# Fitting a nanobody to a Sphingomonas OmpR/PhoB-type domain

The target is an OmpR/PhoB-type domain-containing protein from Sphingomonas, possibly just one domain of it. The binder is a 117-residue nanobody with the usual binding loops, CDR1, CDR2 and CDR3.

Target sequence: MDSHCPHCGADQPDRVERFGLIVQRDPGAVYWKGIRYHRPPGEVETLYHLVRRGRASHLTLAMLTVGEDAETDVAKVRICRLRRWLRSLGGEVTISTERGWGYVLERALDANRR

Starting nanobody: QVQLQESGGGLVQAGGSLRLSCKASGITVSSYPMTWYRQAPGKERELVALIIPSGKTLTVDSVKGRFTISRDNVQNTVYLEMNNLKPEDTAVYYCNAMDTPTEEQYWGQGTQVTVSS

Predicted starting complex, target first:
């Protein structure tokens, strides 16, 4: 993950969308209902992985923290801040925890069925 | 075909040291995120340490300062150096490789580490 390639030399899309939430890389941006929001780069990367596949494992998110501050569980802090931010947008999209695996991006209606 | 084979486990007294090895074939260890997990009886499998292709590492707080992950690209092998072992480190240790774009994971068979007090 520490390769300096602004376009990520892999065949990953620069822009992903799920449930109306759009995440763009290079430059990093998040869109909701046509409005652009600025979030810290680590949160944008975390959200990118959640939007792209609808879910992200603890391992995937841990990799985003390698070489940063290794003392704290930064991935959990980022998820916490993203949850708070999504609630501030009306809570139509949420991040739920999947037992021992990671996190899932859901619509609030789907989360009520759990 | 990807194969990971762990070795180096065994019985050791508390305070002792072990070095686990994960020999890979079918992949190049320097091209994949490589991870050590462990699973104690009755508990969930947990991440212990991770090394990414750049060579940077992450070690979980419970083993930080005691365990070190490394790799030898010539031998195509990932290591876990375990020092100052404690009874709570007793577990089966698993080597894992992940293809980041797809999140496909490859697992070894595991090696038992038992730390007696």
């Amino acid at each position: 993950m520490d390769s300096h390639c602004p376009h990520c030399g892999a065949d990953q899309p620069d822009r992903v969308e799920r449930f109306g939430l759009i995440v763009q890389r290079d430059p990093g941006a998040v869109y909701w209902k046509g409005i652009r929001y600025h979030r810290p780069p680590g949160e944008v990367e975390t959200l990118y992985h959640l939007v792209r596949r609808g879910r992200a494992s603890h391992l995937t998110l841990a990799m985003l923290t390698v070489g940063e501050d290794a003392e704290t569980d930064v991935a959990k802090v980022r998820i916490c801040r993203l949850r708070r931010w999504l609630r501030s947008l009306g809570g139509e999209v949420t991040i739920s925890t999947e037992r021992g695996w990671g996190y899932v991006l859901e619509r609030a209606l789907d989360a009520n069925r759990r | 075909q990807v194969q990971l084979q762990e070795s180096g486990g065994g019985l050791v007294q508390a305070g002792g040291s072990l070095r686990l090895s994960c020999k890979a074939s079918g992949i190049t260890v320097s091209s994949y995120p490589m991870t050590w997990y462990r699973q104690a009886p009755g508990k969930e499998r947990e991440l212990v340490a991770l090394i990414i292709p750049s060579g940077k590492t992450l070690t979980v707080d419970s083993v930080k300062g005691r365990f070190t992950i490394s790799r030898d690209n010539v031998q195509n092998t990932v290591y876990l150096e375990m020092n100052n072992l404690k009874p709570e480190d007793t577990a089966v240790y698993y080597c894992n490789a992940m293809d980041t774009p797809t999140e496909e994971q490859y697992w070894g068979q595991g090696t038992q580490v038992t730390v007696s007090s």

The site spans a target helix around Leu59 and Met63, a strand from Arg55 to Ser57, and loops around His7 and Thr72. Numbering is sequential along each chain and follows no antibody scheme.

All structures and effects on binding here are computed predictions, not measurements. Each variant edits the nanobody and is compared with the baseline, the best design up to that point.

## CDR2 and CDR1

What does Leu58 to Ile do? This residue is in CDR2. The starting nanobody has no reliable placement on the target, so its contacts are unknown.

Prediction: The edit is predicted to impair binding. Isoleucine branches closer to the backbone, but the variant is also unplaced, leaving no contacts to explain the result.

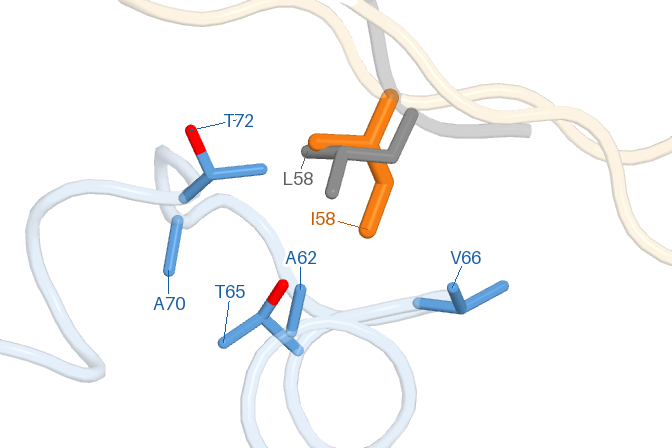
Leu58 to Ile near target Ala62, Thr65 and Val66, with the old side chain gray, the new one orange and target residues blue. The close-ups each come from a single predicted structure, whose polar contacts are dashed; the description keeps to bonds found in a majority of the models.

What about Ser54 to Lys, Lys56 to Tyr and Leu58 to Thr together? All are in CDR2, without known partners.

Prediction: This set is expected to impair binding. The pose remains uncertain, and no single edit can be blamed.

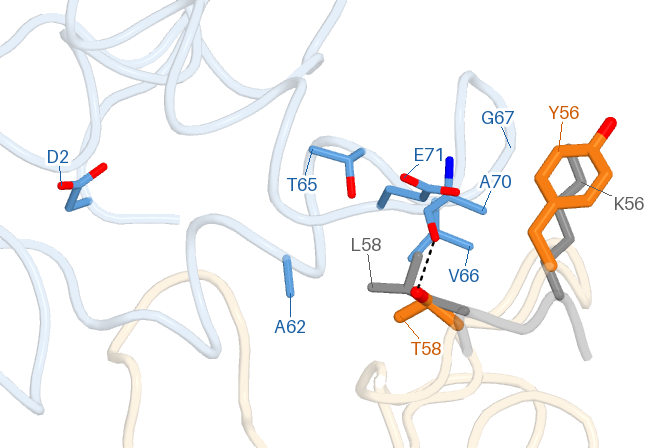
Leu58 to Thr and Lys56 to Tyr, with target Thr65, Val66 and Glu71.

How does Thr35 to Leu fare? It replaces a small polar CDR1 residue, whose contacts are unknown, with a larger hydrophobic one.

Prediction: Leucine is predicted to impair binding. No dependable pose emerges to show why.

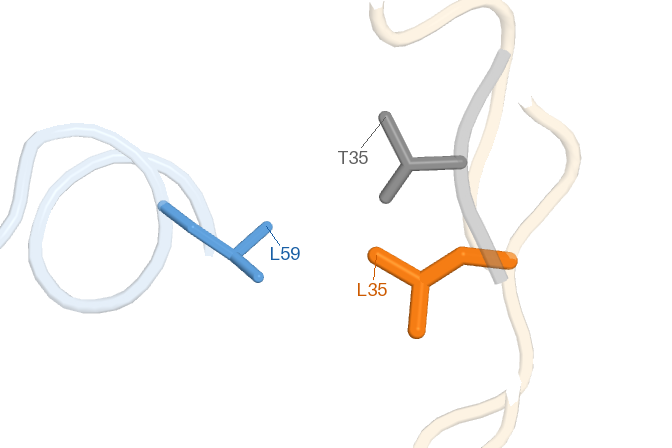
Thr35 to Leu beside target Leu59.

And Thr35 to Arg? The same threonine now gives way to a long, positively charged side chain.

Prediction: Arginine is also expected to impair binding, again without a settled pose. Both replacements are larger than threonine, a tentative hint that room is limited.

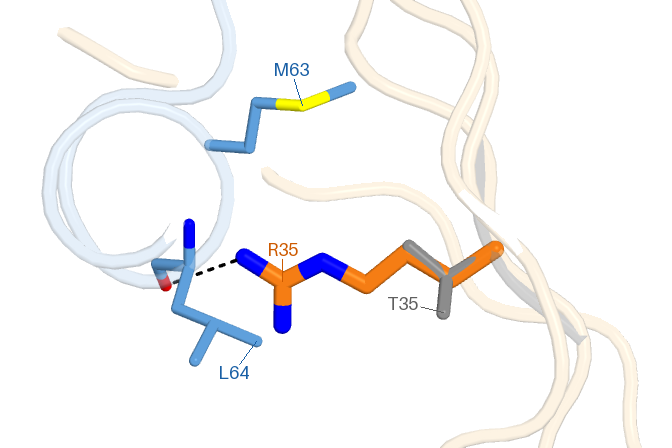
Thr35 to Arg near target Met63 and Leu64, with the old binder laid onto the new pose.

What happens with Pro33 to Val? This CDR1 proline has no established contacts either.

Prediction: Valine is predicted to improve binding. The nanobody now has a credible pose, with Val33 against target Met63. A small hydrophobic side chain suits methionine, and removing proline's ring may also let the backbone adjust. This variant becomes the baseline.

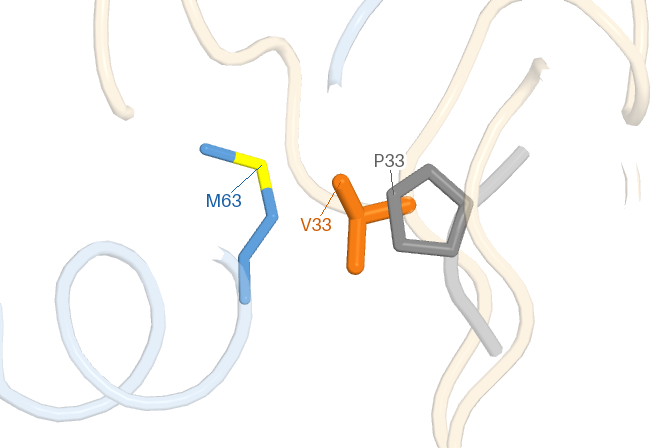
Pro33 to Val beside target Met63.

## The face toward target Leu59

What comes of Ile52 to Val, Met98 to Gln and Pro101 to Ser? In CDR2, Ile52 touches target His7 and Val66. In CDR3, Met98 rests on target Leu59 and Thr60, while Pro101 makes a backbone hydrogen bond to target Arg53.

Prediction: The combination is predicted to impair binding severely, and the pose becomes unreliable. A polar glutamine against the target's leucine is a plausible cost, as is losing proline's rigidity, but neither is isolated.

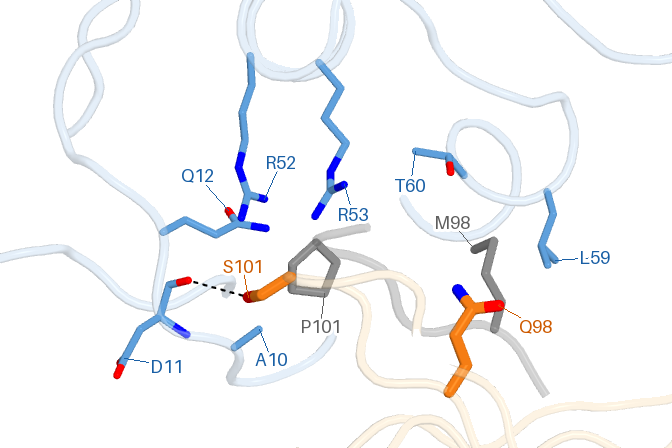
Pro101 to Ser and Met98 to Gln, with target Arg53, Leu59 and Thr60.

What about Ser31 to Ile, Thr35 to Ile and Leu50 to Phe? Ser31 has no lasting target contact, and Thr35 meets target Leu59. Leu50, in CDR2, only grazes target Leu59, Ala62, Met63 and Val66.

Prediction: These edits are expected to impair binding greatly, leaving no trustworthy pose. All add bulk, so crowding against the helix is possible, though the culprit is unknown.

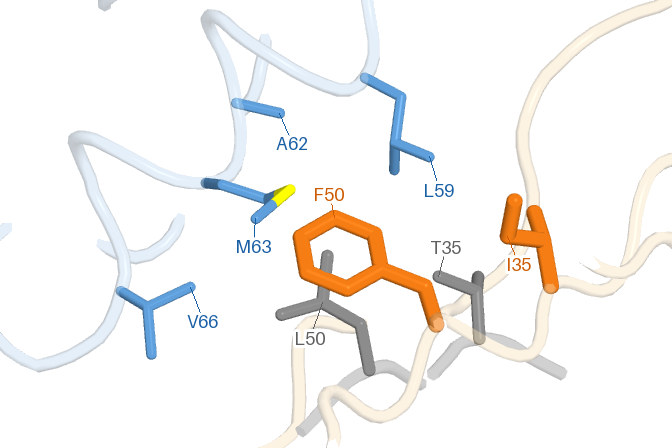
Leu50 to Phe and Thr35 to Ile, with target Leu59, Ala62, Met63 and Val66.

What does Leu50 to Met do alone? It puts a flexible, unbranched side chain where leucine skims that same patch.

Prediction: Predicted binding is essentially unchanged. Met50 sits more firmly against target Leu59, Ala62 and Met63, but no longer brushes Val66. The spot seems to accept either hydrophobic residue, and the baseline keeps Leu50.

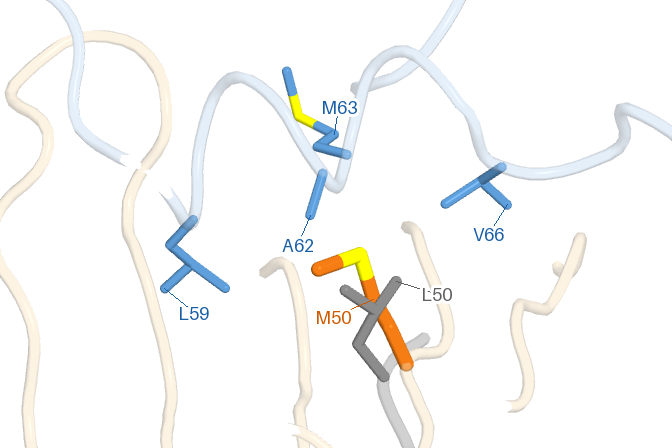
Leu50 to Met among target Leu59, Ala62, Met63 and Val66.

## CDR3 along the strand and helix

How does Glu103 to Gln fare? This CDR3 glutamate touches target Ala56 and hydrogen bonds to target Ser57, including its backbone, and Thr60.

Prediction: The edit is predicted to improve binding. Gln103 keeps those interactions, adds a hydrogen bond to the backbone of target Arg55 and reaches target Trp101. Its amide can donate hydrogen bonds, which a charged carboxylate cannot, and that probably suits the strand's backbone. Gln103 joins the baseline.

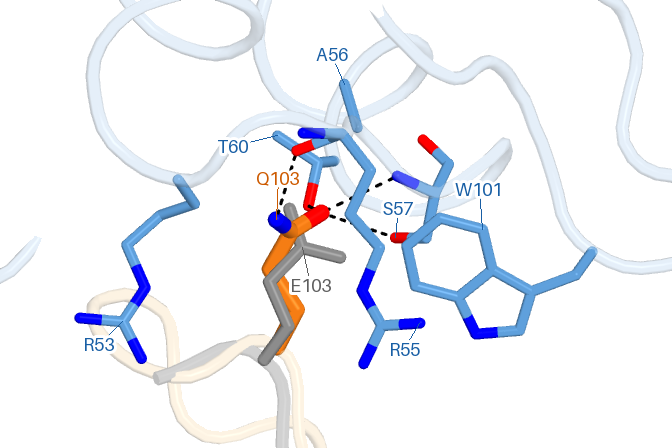
Glu103 to Gln, with target Arg55, Ala56, Ser57, Thr60 and Trp101.

What happens with Met98 to Leu? The methionine lies against target Leu59 and Thr60, and leucine is similarly sized and hydrophobic.

Prediction: Leucine is expected to impair binding sharply, and the nanobody loses its reliable placement. Hydrophobicity alone seems insufficient. Considering the earlier glutamine variant too, this spot may need a side chain that is both nonpolar and unbranched.

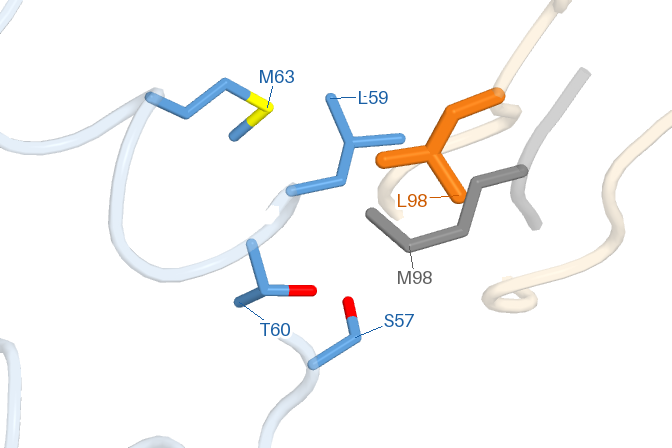
Met98 to Leu, with target Ser57, Leu59, Thr60 and Met63.

## Around the target's His7 loop

What do Ile52 to Val, Ser54 to Tyr and Thr100 to His do together? Ile52 contacts target His7 and Val66, and Ser54 just brushes target Pro6 and His7. Thr100, in CDR3, meets target Cys8 and Met63.

Prediction: The trio is predicted to improve binding. Val52 keeps target His7 but lets go of Val66. Tyr54 lies along target Pro6 through Gly9, hydrogen bonding to Gly9's backbone and pairing its own backbone with His7's. His100 adds target Cys5 to threonine's contacts, and the binder's Pro101 now touches target Ala10.

The new rings probably cover the loop better, though credit cannot be divided. All three edits enter the baseline, so Val52 is tolerable in this company.

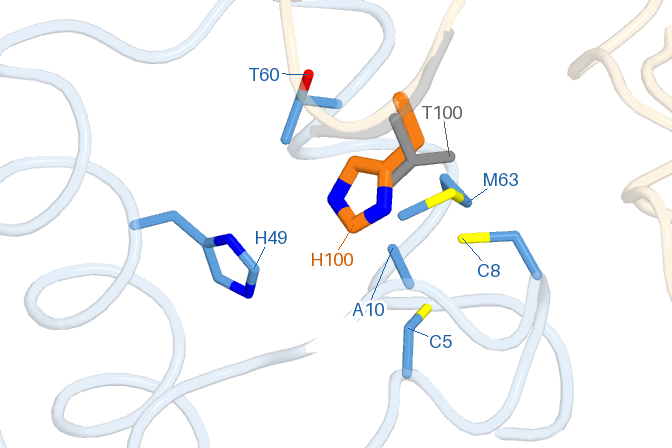
Thr100 to His, with target Cys5, Cys8, Ala10 and Met63.

What about Pro53 to Ala, Leu58 to Gln and Asn96 to Ile? In CDR2, Pro53 touches target Cys8, and Leu58 rests on target Thr65 and Val66. Asn96, in CDR3, makes slight contact with target Leu59.

Prediction: This variant is expected to impair binding heavily. Ala53 keeps target Cys8 and gains a backbone hydrogen bond with His7. Gln58 bonds to target Thr65's backbone and touches Val66 and Thr72, while Ile96 still only grazes Leu59. The binder's Tyr37 and Leu50 gain helix contacts, and Pro101 loses target Ala10. These contacts do not explain so large a setback.

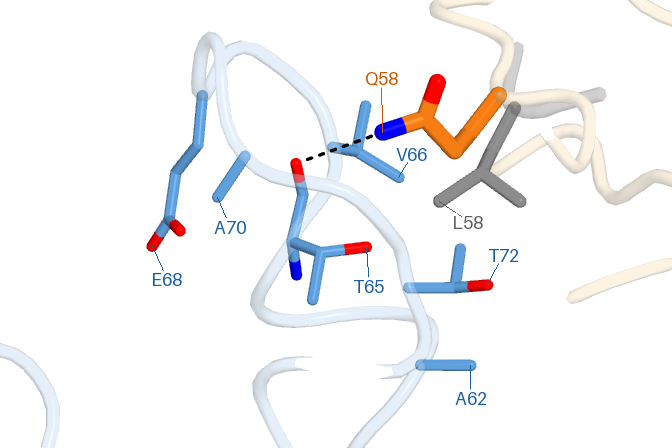
Leu58 to Gln, with target Thr65, Val66 and Thr72.

What does Val52 to Gly do? It removes a side chain that sits against target His7.

Prediction: Glycine is predicted to impair binding drastically, and no convincing pose remains. It may leave a gap and loosen CDR2. Isoleucine and valine both supply nonpolar bulk that this position appears to need.

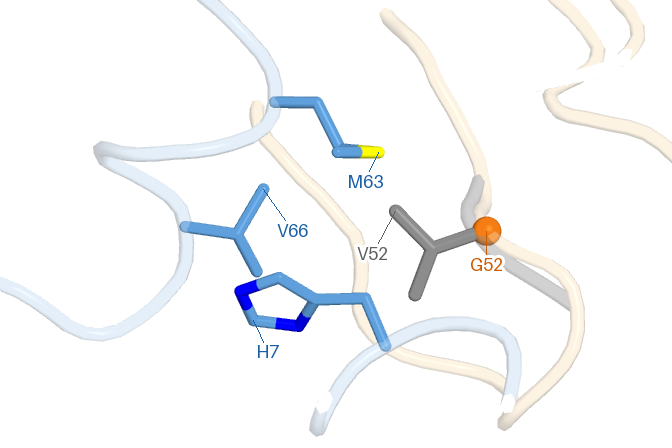
Val52 to Gly near target His7, Met63 and Val66, with the variant laid onto the earlier design's pose.

How do Pro53 to Phe, Tyr54 to Trp and Pro101 to Ile fare? Pro53 meets target Cys8, and Tyr54 covers target Pro6 through Gly9 with hydrogen bonds to the loop. Pro101 touches target Ala10 and bonds through its backbone to Arg53.

Prediction: Together they are expected to impair binding. Phe53 spreads over target Cys5, His7 and Cys8, but Trp54 touches only His7 and Met63, without tyrosine's hydrogen bonds. Ile101 keeps the bond to target Arg53 and loses Ala10, and the binder's Val52 loses His7. The bulkier set probably disturbs the fit around the loop.

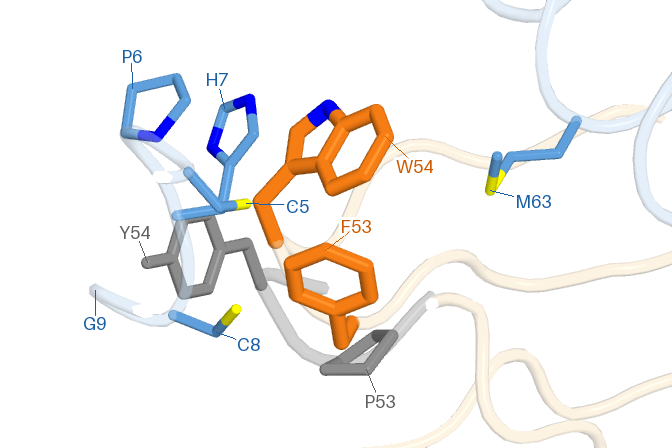
Tyr54 to Trp and Pro53 to Phe, with target Cys5 through Gly9 and Met63.

## The helix and its flanks

What happens with Thr35 to Ala? This trims the CDR1 side chain that touches target Leu59.

Prediction: Alanine is predicted to improve binding. Ala35 still meets target Leu59, and the binder's Leu50 now rests firmly on it too. Framework Val60 reaches target Thr72, while Val33 loses target Met63. A smaller residue may let the helix settle closer, consistent with the setbacks in every variant that enlarged position 35. Ala35 is carried forward.

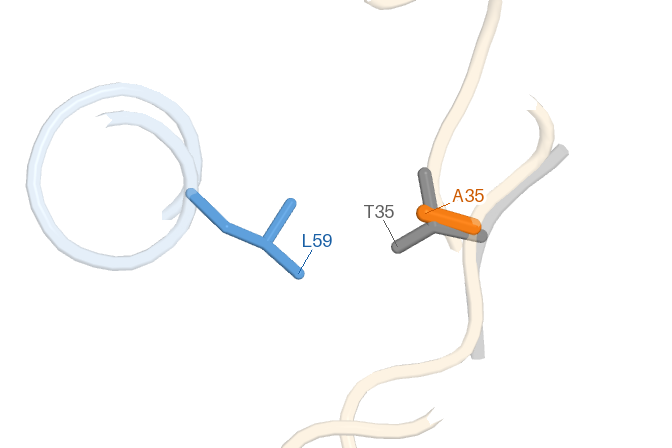
Thr35 to Ala beside target Leu59.

What comes of Thr57 to Ser, Leu58 to Trp and Pro101 to Ala? Thr57, in CDR2, skims target Val66, and Leu58 lies against target Thr65, Val66 and Thr72. Pro101 contacts target Ala10 and Arg53.

Prediction: The set is expected to impair binding substantially. Ser57 still skims target Val66, Trp58 keeps only Thr72, and Ala101 holds the Arg53 bond but loses Ala10. The binder's Leu47, Leu50 and Asp61 gain contacts with target Leu59, Val66 and Thr72, respectively. These apparently cannot offset the lost packing, though no edit is isolated.

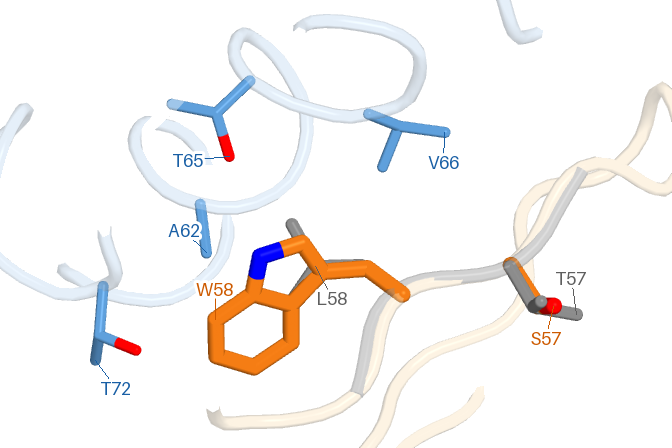
Leu58 to Trp and Thr57 to Ser, with target Thr65, Val66 and Thr72.

What does Gln103 to Glu do in this setting? Gln103 hydrogen bonds to target Arg55, Ser57 and Thr60, and touches Ala56 and Trp101.

Prediction: Restoring glutamate is predicted to impair binding. The bonds to target Ser57 and Thr60 survive, but contact with Arg55, Ala56 and Trp101 disappears, and the binder's Val60 loses target Thr72. This supports the inference that the amide suits the strand. Gln103 stays.

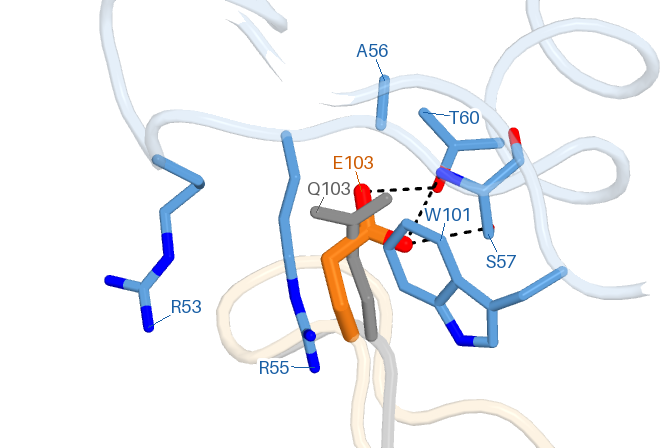
Gln103 to Glu, with target Arg55, Ala56, Ser57, Thr60 and Trp101.

## The whole interface

The best design carries Pro33 to Val, Thr35 to Ala, Ile52 to Val, Ser54 to Tyr, Thr100 to His and Glu103 to Gln. It is predicted to bind far better than the start, with a confidently modelled interface.

Final nanobody: QVQLQESGGGLVQAGGSLRLSCKASGITVSSYVMAWYRQAPGKERELVALIVPYGKTLTVDSVKGRFTISRDNVQNTVYLEMNNLKPEDTAVYYCNAMDHPTQEQYWGQGTQVTVSS

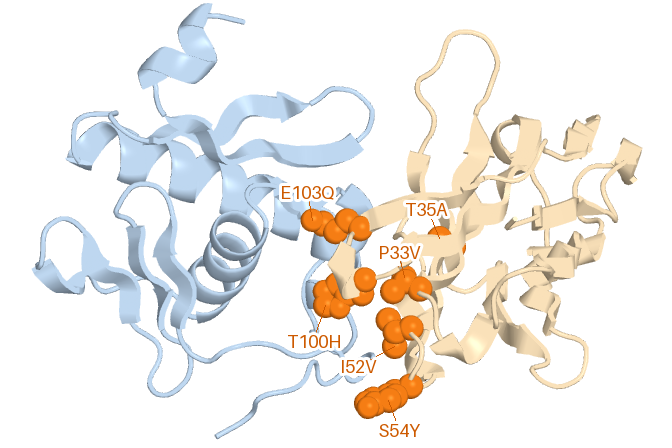
The whole final complex, with the target pale blue, the binder pale orange and side chains that differ from the start as orange spheres.

## What this target wants

Against the target's Leu59 helix, the predictions favor a snug nonpolar face: binder Val33, a small Ala35, leucine or methionine at 50, and Met98. Along the target's strand, they favor Gln103, a neutral amide that both donates and accepts hydrogen bonds.

At the target's His7 loop, they favor a branched hydrophobic residue at binder position 52, with Tyr54 and His100 supported as part of a group. Pro53, Pro101 and Leu58, which covers target Thr65, Val66 and Thr72, are worth keeping, although the prolines were only replaced alongside other edits. At the rim, binder Glu44 forms a salt bridge with target Arg99, while binder Asp61 sits near the like-charged target Glu71; neither was edited.

The predictions argue against bulk at binder position 35, glycine at 52, leucine at 98 and glutamate at 103. They also warn against trusting added contacts alone, since several variants gain some and are still expected to bind less well.